Biochemist: The target is the small subunit of molybdopterin converting factor from Bacillota: MKVKVRLTGLLAASCGFREKIVELPNDFTIAEAITFMNIPVSGIWIKSSVNGSLKNKSYVLQESDELYLFPIGGGG

The starting nanobody is: QVQLVESGGGLVQAGGSLKVSCAASGRTVSDYTMAWFRQAPGKEREFVSGINTDGILFYADSVKGRFTISRDNTKNTVSLQMDSLKPEDTAVYYCAAYGIDTGGGGGRGYLQYWGQGTQVTVSS

The predicted pose of the binder on its target:
Amino acid sequence: MKVKVRLTGLLAASCGFREKIVELPNDFTIAEAITFMNIPVSGIWIKSSVNGSLKNKSYVLQESDELYLFPIGGGG
Amino acid sequence: QVQLVESGGGLVQAGGSLKVSCAASGRTVSDYTMAWFRQAPGKEREFVSGINTDGILFYADSVKGRFTISRDNTKNTVSLQMDSLKPEDTAVYYCAAYGIDTGGGGGRGYLQYWGQGTQVTVSS
Repeated sequence: MKVKVRLTGLLAASCGFREKIVELPNDFTIAEAITFMNIPVSGIWIKSSVNGSLKNKSYVLQESDELYLFPIGGGG
Repeated sequence: QVQLVESGGGLVQAGGSLKVSCAASGRTVSDYTMAWFRQAPGKEREFVSGINTDGILFYADSVKGRFTISRDNTKNTVSLQMDSLKPEDTAVYYCAAYGIDTGGGGGRGYLQYWGQGTQVTVSS
């Protein structure tokens, strides 16, 4: 399945990309995609949205979804 | 740019075993998430197995317990040991690599690379 993955802020800087259409395994959750792609989330809080709506990381991605990952401040 | 070449495909009877391998050139396999996909005639390409840069393993439910992915950094290969093969496993098996390409010219980015595939045929 193809998913557009978008990153912002420190997460984009750490990963070295801001946006990419990636072919991922069918039925992957957001959490599995993060681990599979080696997106470095250790020590930071992130939120995820799909097609403009916030989703928890157990959400199962669908073909042509736009997955947006962004860091949030923990002390705020 | 990384180049990927699959090998080890062939004809095997149901219940048999086969090992397919993916050799990478240009880059080290441990720097990428490496994966196997397969495509049977008339079907969409489907995920089989993967191993990320940290060594975390992924398996499709249909192959879990029968297939084993491994990485050999000395040979710069990723292999898929396929046991208890079924006719439903018949497909072209593709190797894929996911990661940041630091090559020249067009800038850096997250890229996916694909091999040309190797045919696995399981007869009943």

Structural biologist: All structures and binding changes here are computed predictions, not measurements.

Biochemist: Numbering sequentially along each chain, what does the binder mutation Thr33→Ile do?

Structural biologist: Thr33, in CDR1, rests against target Phe36 and hydrogen-bonds to its backbone and to target Asn38. The mutant ranks far lower, with no reliable binding pose. Isoleucine has no hydroxyl, so losing those bonds is a likely cause.

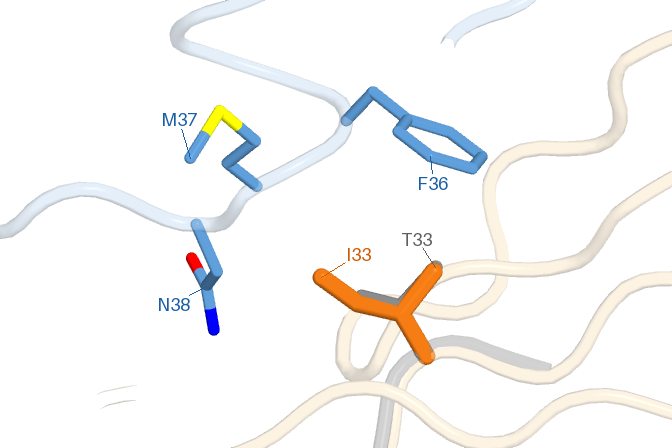
Thr33→Ile, with the old side chain gray, the new one orange, and target Phe36, Met37 and Asn38 blue. In every panel, a dashed line is a polar contact in that particular model; the text follows the consensus of the predictions, so the two can differ.

Biochemist: What about Gln112→Ile, in CDR3?

Structural biologist: Gln112 lies against target Val22 and Glu23 and hydrogen-bonds to the Glu23 backbone. The ranking hardly moves, so the starting design remains the running best. Isoleucine keeps only the Val22 contact, which suggests that this hydrogen bond is dispensable.

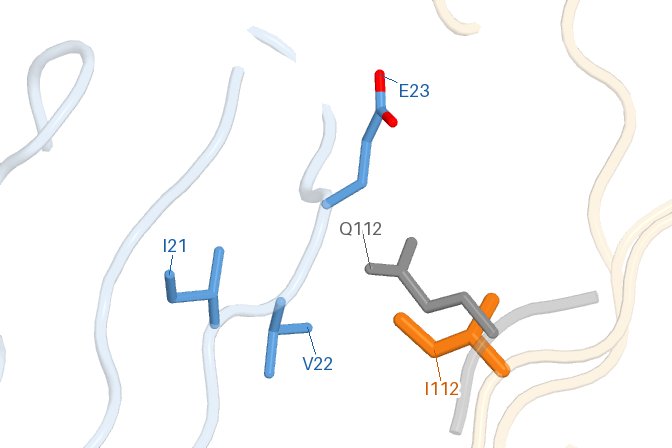
Gln112→Ile beside target Ile21, Val22 and Glu23.

Biochemist: And Thr33→Glu, replacing the threonine that bonds to target Phe36 and Asn38?

Structural biologist: The modelled interface deteriorates sharply, and the binder cannot be placed with confidence. Glutamate is polar, but probably too long, and it cannot donate a hydrogen bond as threonine does.

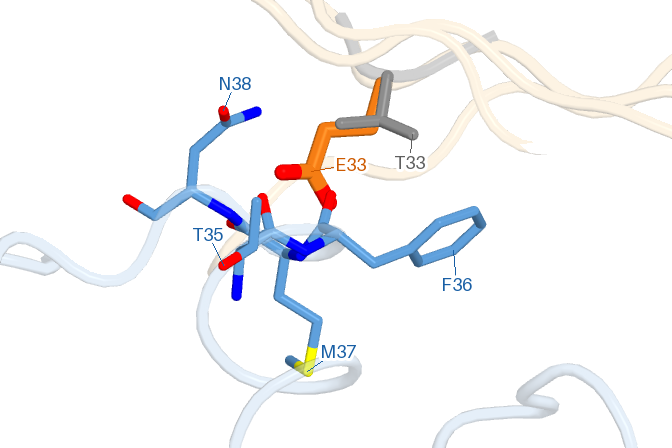
Thr33→Glu overlaid on the earlier pose, with target Thr35, Phe36, Met37 and Asn38.

Biochemist: How does Leu111→Pro fare?

Structural biologist: Leu111, in CDR3, only grazes target Lys20. The mutant ranks far lower and has no dependable pose. With so little contact to lose, the cause may be the loop's shape, since proline restricts the backbone and removes its amide hydrogen.

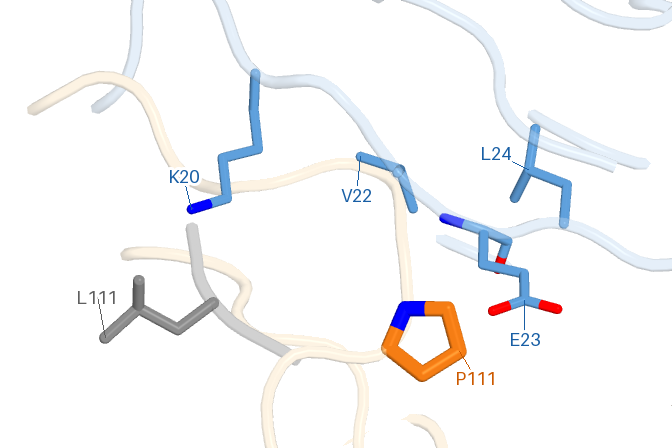
Leu111→Pro overlaid on the earlier pose, with target Lys20, Val22, Glu23 and Leu24.

Biochemist: What happens with Tyr98→Trp?

Structural biologist: Tyr98, in CDR3, sits against target Val22 and Phe36 and hydrogen-bonds to the Glu23 backbone. The modelled interaction gets weaker. Tryptophan instead meets target Phe17, Lys20, Val22 and Met37, bonding to the Met37 backbone, and binder Tyr110 gains a backbone bond to target Cys15. However, binder Asn52 and Ile56 lose target Asn38 and Thr35, respectively, while binder Glu44 and Asp61 approach the like charges of target Glu63 and Asp27. The larger ring seems to shift the whole fit.

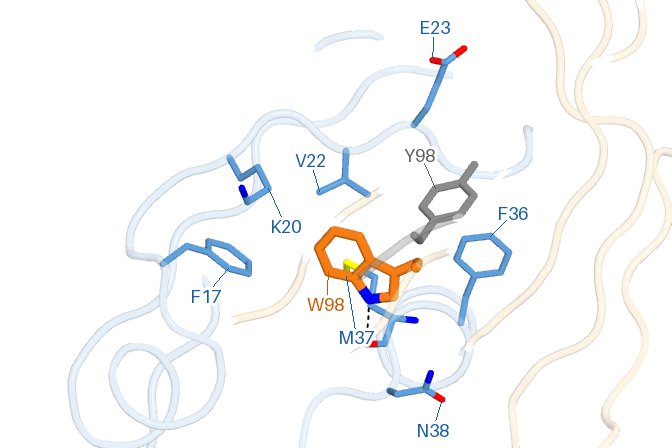
Tyr98→Trp among target Phe17, Lys20, Val22, Glu23, Phe36 and Met37.

Biochemist: And Gln112→Asp, where glutamine touches target Val22 and Glu23?

Structural biologist: That is expected to hurt. Aspartate trades those contacts for a salt bridge with target Lys20, and the backbone of binder Tyr110 loses its hydrogen bond to that lysine. The new charge pair apparently does not repay the losses.

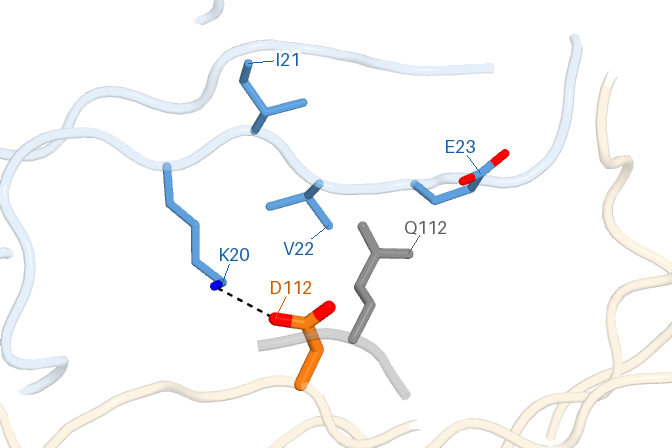
Gln112→Asp with target Lys20, Ile21, Val22 and Glu23.

Biochemist: What does Asp54→Glu do in CDR2?

Structural biologist: Asp54 just brushes target Asn38. The mutant ranks about level and is not carried forward. Glutamate finds no lasting contact, binder Asn52 loses target Asn38, and binder Tyr110 loses its bond to target Lys20. Those contacts may contribute little.

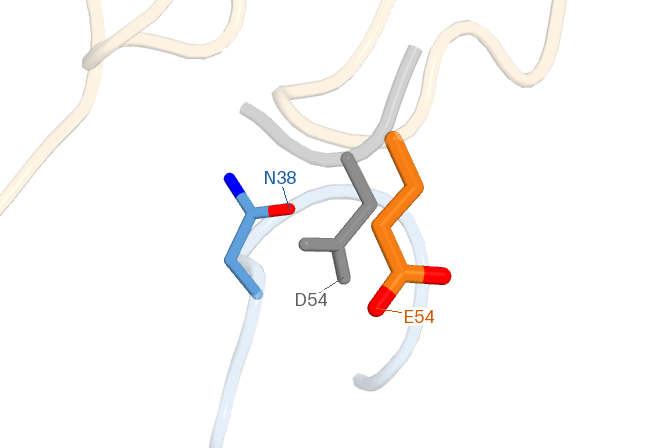
Asp54→Glu with target Asn38.

Biochemist: How about Gly109→Ser?

Structural biologist: Gly109, in CDR3, lightly touches target Gly16. The modelled interface improves, making this the running best. Serine still only skims Gly16, but neighbouring binder Arg108 gains a hydrogen bond to the backbone of target Ser14, while binder Asn52 stops packing against target Asn38. Serine is less flexible than glycine and may steady the loop in a useful shape.

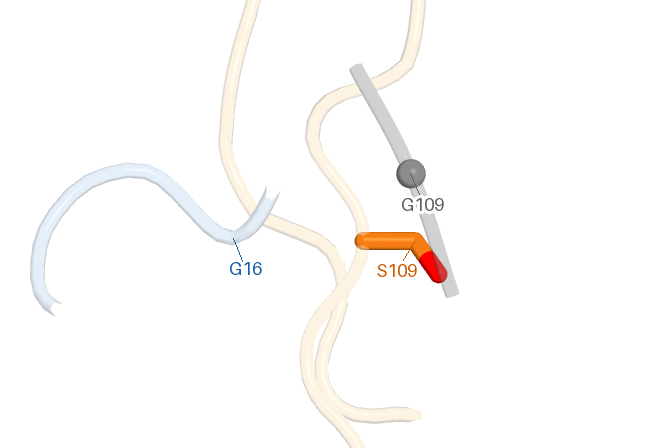
Gly109→Ser near target Gly16.

Biochemist: With Ser109 in place, what does Ile100→Ser do?

Structural biologist: Ile100, also in CDR3, leans on target Cys15. This mutant ranks lower. Serine replaces the packing with a hydrogen bond to the Cys15 backbone, probably a poor exchange for burying a nonpolar side chain.

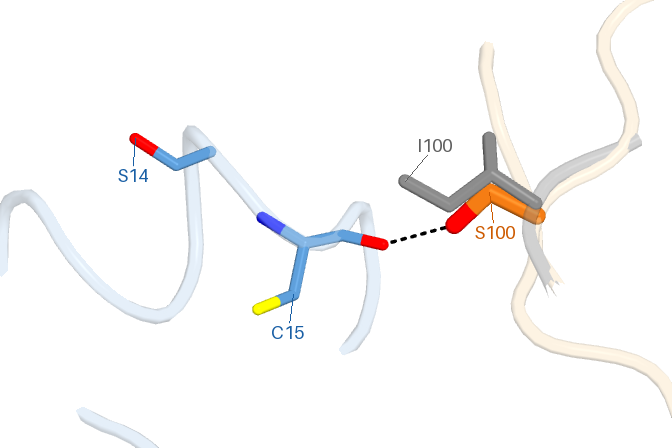
Ile100→Ser beside target Ser14 and Cys15.

Biochemist: And Tyr110→Phe, in the same loop?

Structural biologist: Tyr110 nestles against target Phe17, Lys20 and Met37. Its hydroxyl bonds to the Met37 backbone, and its own backbone bonds to Lys20. The modelled interaction gets weaker. Phenylalanine contacts target Phe17, Val22 and Met37 but makes neither bond, and binder Arg108 loses its bond to target Ser14. The hydroxyl may anchor both ring and loop.

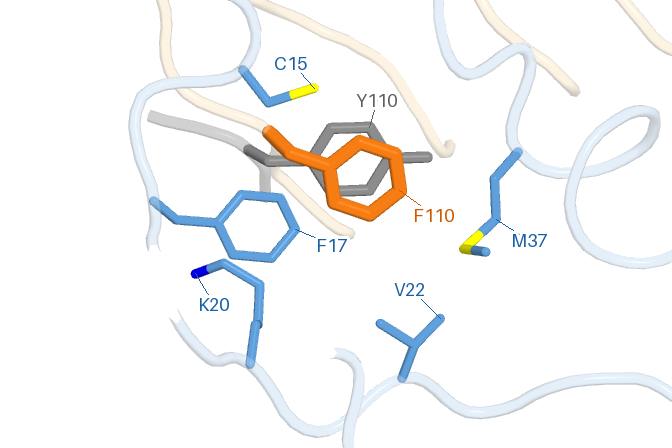
Tyr110→Phe among target Cys15, Phe17, Lys20, Val22 and Met37.

Biochemist: What of Tyr98→Asp, replacing the tyrosine that meets target Val22, Glu23 and Phe36?

Structural biologist: It is expected to hurt badly, and no trustworthy pose emerges. Aspartate probably leaves a gap while putting a negative charge beside nonpolar side chains and an acidic one.

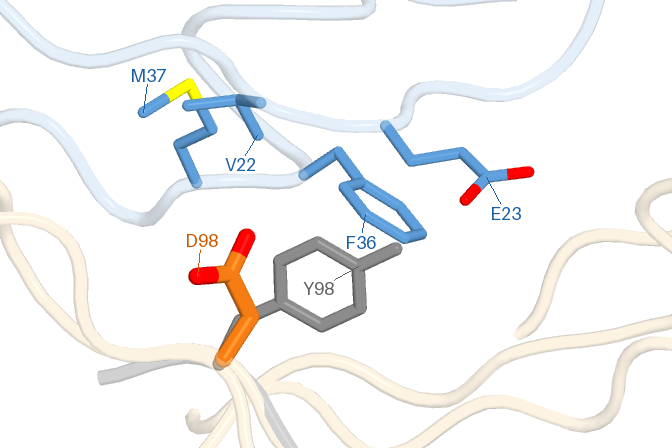
Tyr98→Asp overlaid on the earlier pose, with target Val22, Glu23, Phe36 and Met37.

Biochemist: How does Gln112→Glu compare?

Structural biologist: In the running best, Gln112 hydrogen-bonds to the backbone of target Glu23. The mutant ranks higher, so Glu112 is carried forward with Ser109. Glutamate only brushes target Lys20 through Glu23, and binder Arg108 loses a bond to the backbone of target Ala13, so the contacts don't explain the gain. Perhaps it feels the charge of Lys20 without the rearrangement that comes with the shorter aspartate.

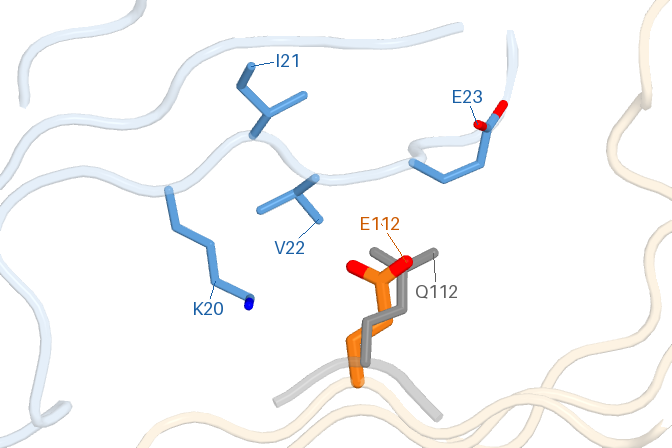
Gln112→Glu alongside target Lys20, Ile21, Val22 and Glu23.

Biochemist: What about Tyr98→Phe?

Structural biologist: Tyr98 now presses on target Val22, Glu23 and Phe36, still bonding to the Glu23 backbone. The modelled interface deteriorates greatly, leaving the pose uncertain. Only the hydroxyl is removed, which points to its hydrogen bond as an important anchor.

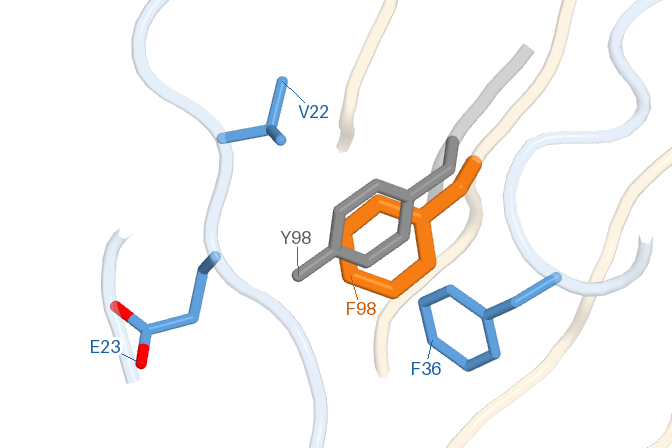
Tyr98→Phe with target Val22, Glu23 and Phe36.

Biochemist: And Tyr110→Leu, where tyrosine contacts target Phe17, Lys20 and Met37?

Structural biologist: This one ranks far lower, without a convincing pose. Leucine lacks both the hydroxyl that bonds to Met37 and the flat ring. It fares worse than phenylalanine, suggesting that the ring matters too.

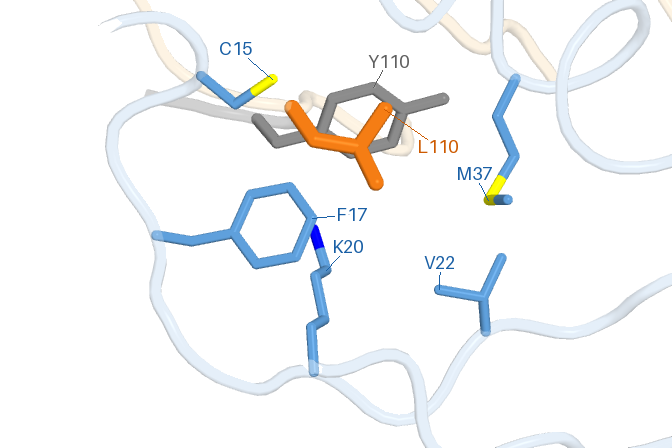
Tyr110→Leu among target Cys15, Phe17, Lys20, Val22 and Met37.

Biochemist: What does Phe58→Ala do?

Structural biologist: Phe58, in CDR2, covers target Phe28, Thr35 and Phe36. The modelled interaction gets much weaker, and the binder has no reliable placement. A methyl group presumably cannot cover this largely aromatic patch.

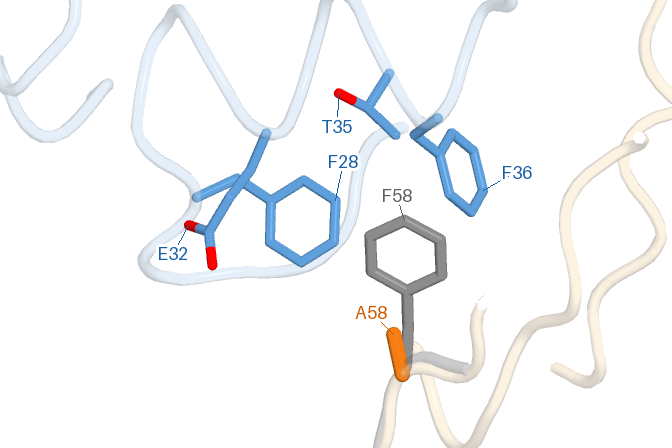
Phe58→Ala overlaid on the earlier pose, with target Phe28, Glu32, Thr35 and Phe36.

Biochemist: How about Tyr32→Phe, in CDR1?

Structural biologist: Tyr32 makes only glancing contact with target Asn38. The mutation is expected to hurt a great deal. Phenylalanine touches Asn38 just as lightly, while binder Tyr98 stops packing against target Glu23 and binder Arg108 loses its bond to target Ser14. The effect may be indirect, and these changes don't explain its size.

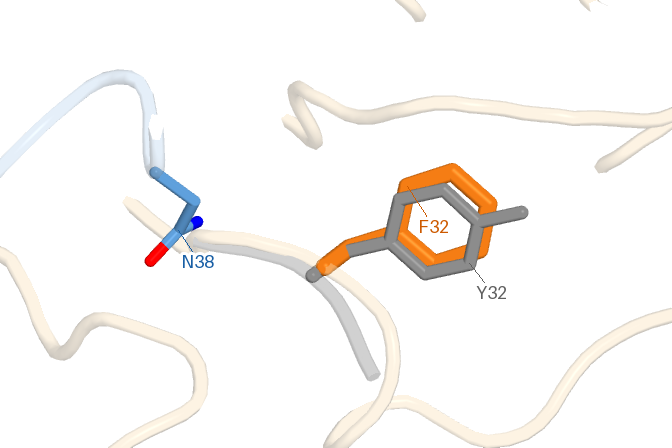
Tyr32→Phe near target Asn38.

Biochemist: And Phe58→Trp, changing the ring that lies on target Phe28, Thr35 and Phe36?

Structural biologist: The modelled interface improves, and Trp58 joins the running best. Tryptophan meets the same residues, and its broader ring probably covers them more fully. That apparently outweighs binder Asn52 losing its bond to the backbone of target Thr35, and binder Thr53 its packing against target Asn38.

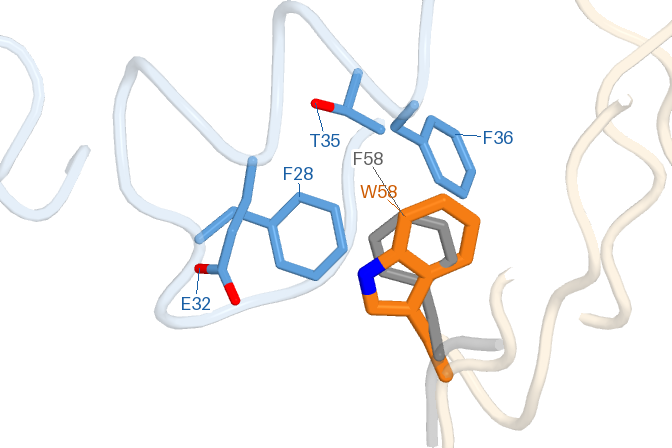
Phe58→Trp with target Phe28, Glu32, Thr35 and Phe36.

Biochemist: What happens with Thr53→Gly?

Structural biologist: Thr53, in CDR2, now scarcely reaches target Asn38. The ranking is essentially unchanged, and the running best keeps threonine. Glycine makes no persistent contact, so this side chain seems to add little here.

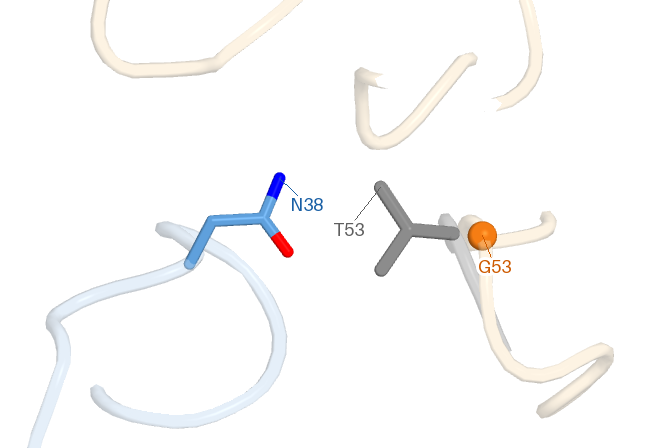
Thr53→Gly with target Asn38.

Biochemist: And Tyr98→Lys?

Structural biologist: Tyr98 still lies against target Val22, Glu23 and Phe36 and bonds to the Glu23 backbone, while its own backbone bonds to target Asn38. The mutant ranks far lower. Lysine keeps both bonds and the Phe36 contact, but not the other packing. Binder Phe37 and Glu112 also lose target Leu24 and Val22, respectively, and binder Tyr110 loses its bond to target Met37. Hydrogen bonding without the ring appears insufficient.

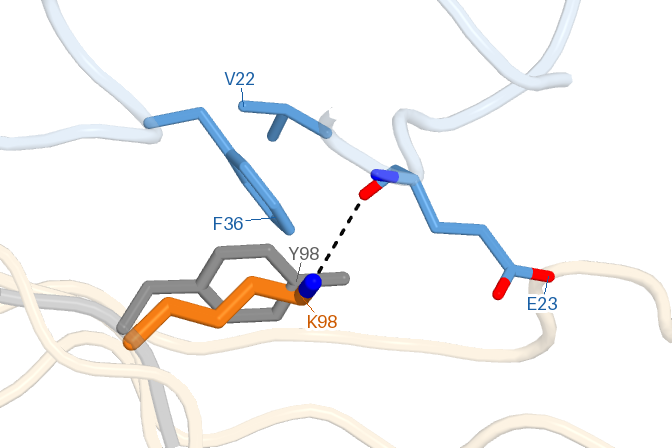
Tyr98→Lys beside target Val22, Glu23 and Phe36.

Biochemist: Which design is best overall?

Structural biologist: Phe58→Trp/Gly109→Ser/Gln112→Glu, which ranks far higher than the start and has a confidently predicted interface. Its sequence is: QVQLVESGGGLVQAGGSLKVSCAASGRTVSDYTMAWFRQAPGKEREFVSGINTDGILWYADSVKGRFTISRDNTKNTVSLQMDSLKPEDTAVYYCAAYGIDTGGGGGRSYLEYWGQGTQVTVSS

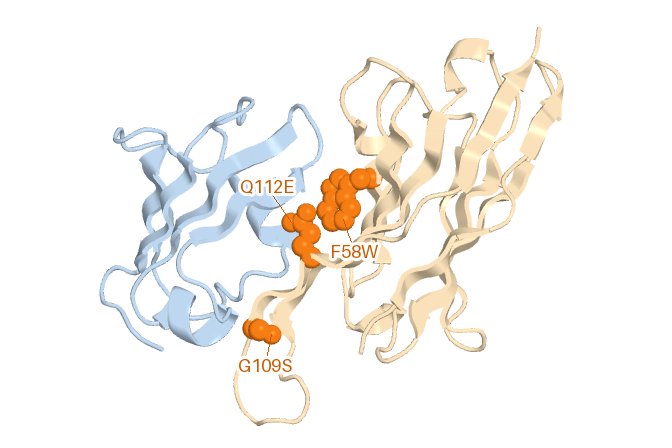
The final complex, with the target pale blue, the binder pale orange, and binder Trp58, Ser109 and Glu112 as orange spheres.

Biochemist: So what does this target want from a binder?

Structural biologist: The predictions favor aromatic rings on its nonpolar surface, together with hydroxyls that reach its backbone. Binder Tyr98 covers target Val22 and Phe36 while bonding to Glu23, and binder Tyr110 covers target Phe17, Lys20 and Met37 while bonding to Met37. Tyrosine outranks every alternative tried at both positions. Binder position 58 favors a large ring, with tryptophan the best of those tried, over target Phe28, Thr35 and Phe36. Position 33 favors the small, hydrogen-bonding threonine, and position 100 the nonpolar isoleucine.

At the binder's edge, the predictions favor serine over glycine at 109 and glutamate at 112, while the mutations tried at 53 and 54 make little difference. They argue against shrinking residue 58, putting proline at 111 or aspartate at 112, and removing the hydroxyl of Tyr32, slight as its target contact is. They also disfavor giving up established packing just to gain a hydrogen bond or salt bridge.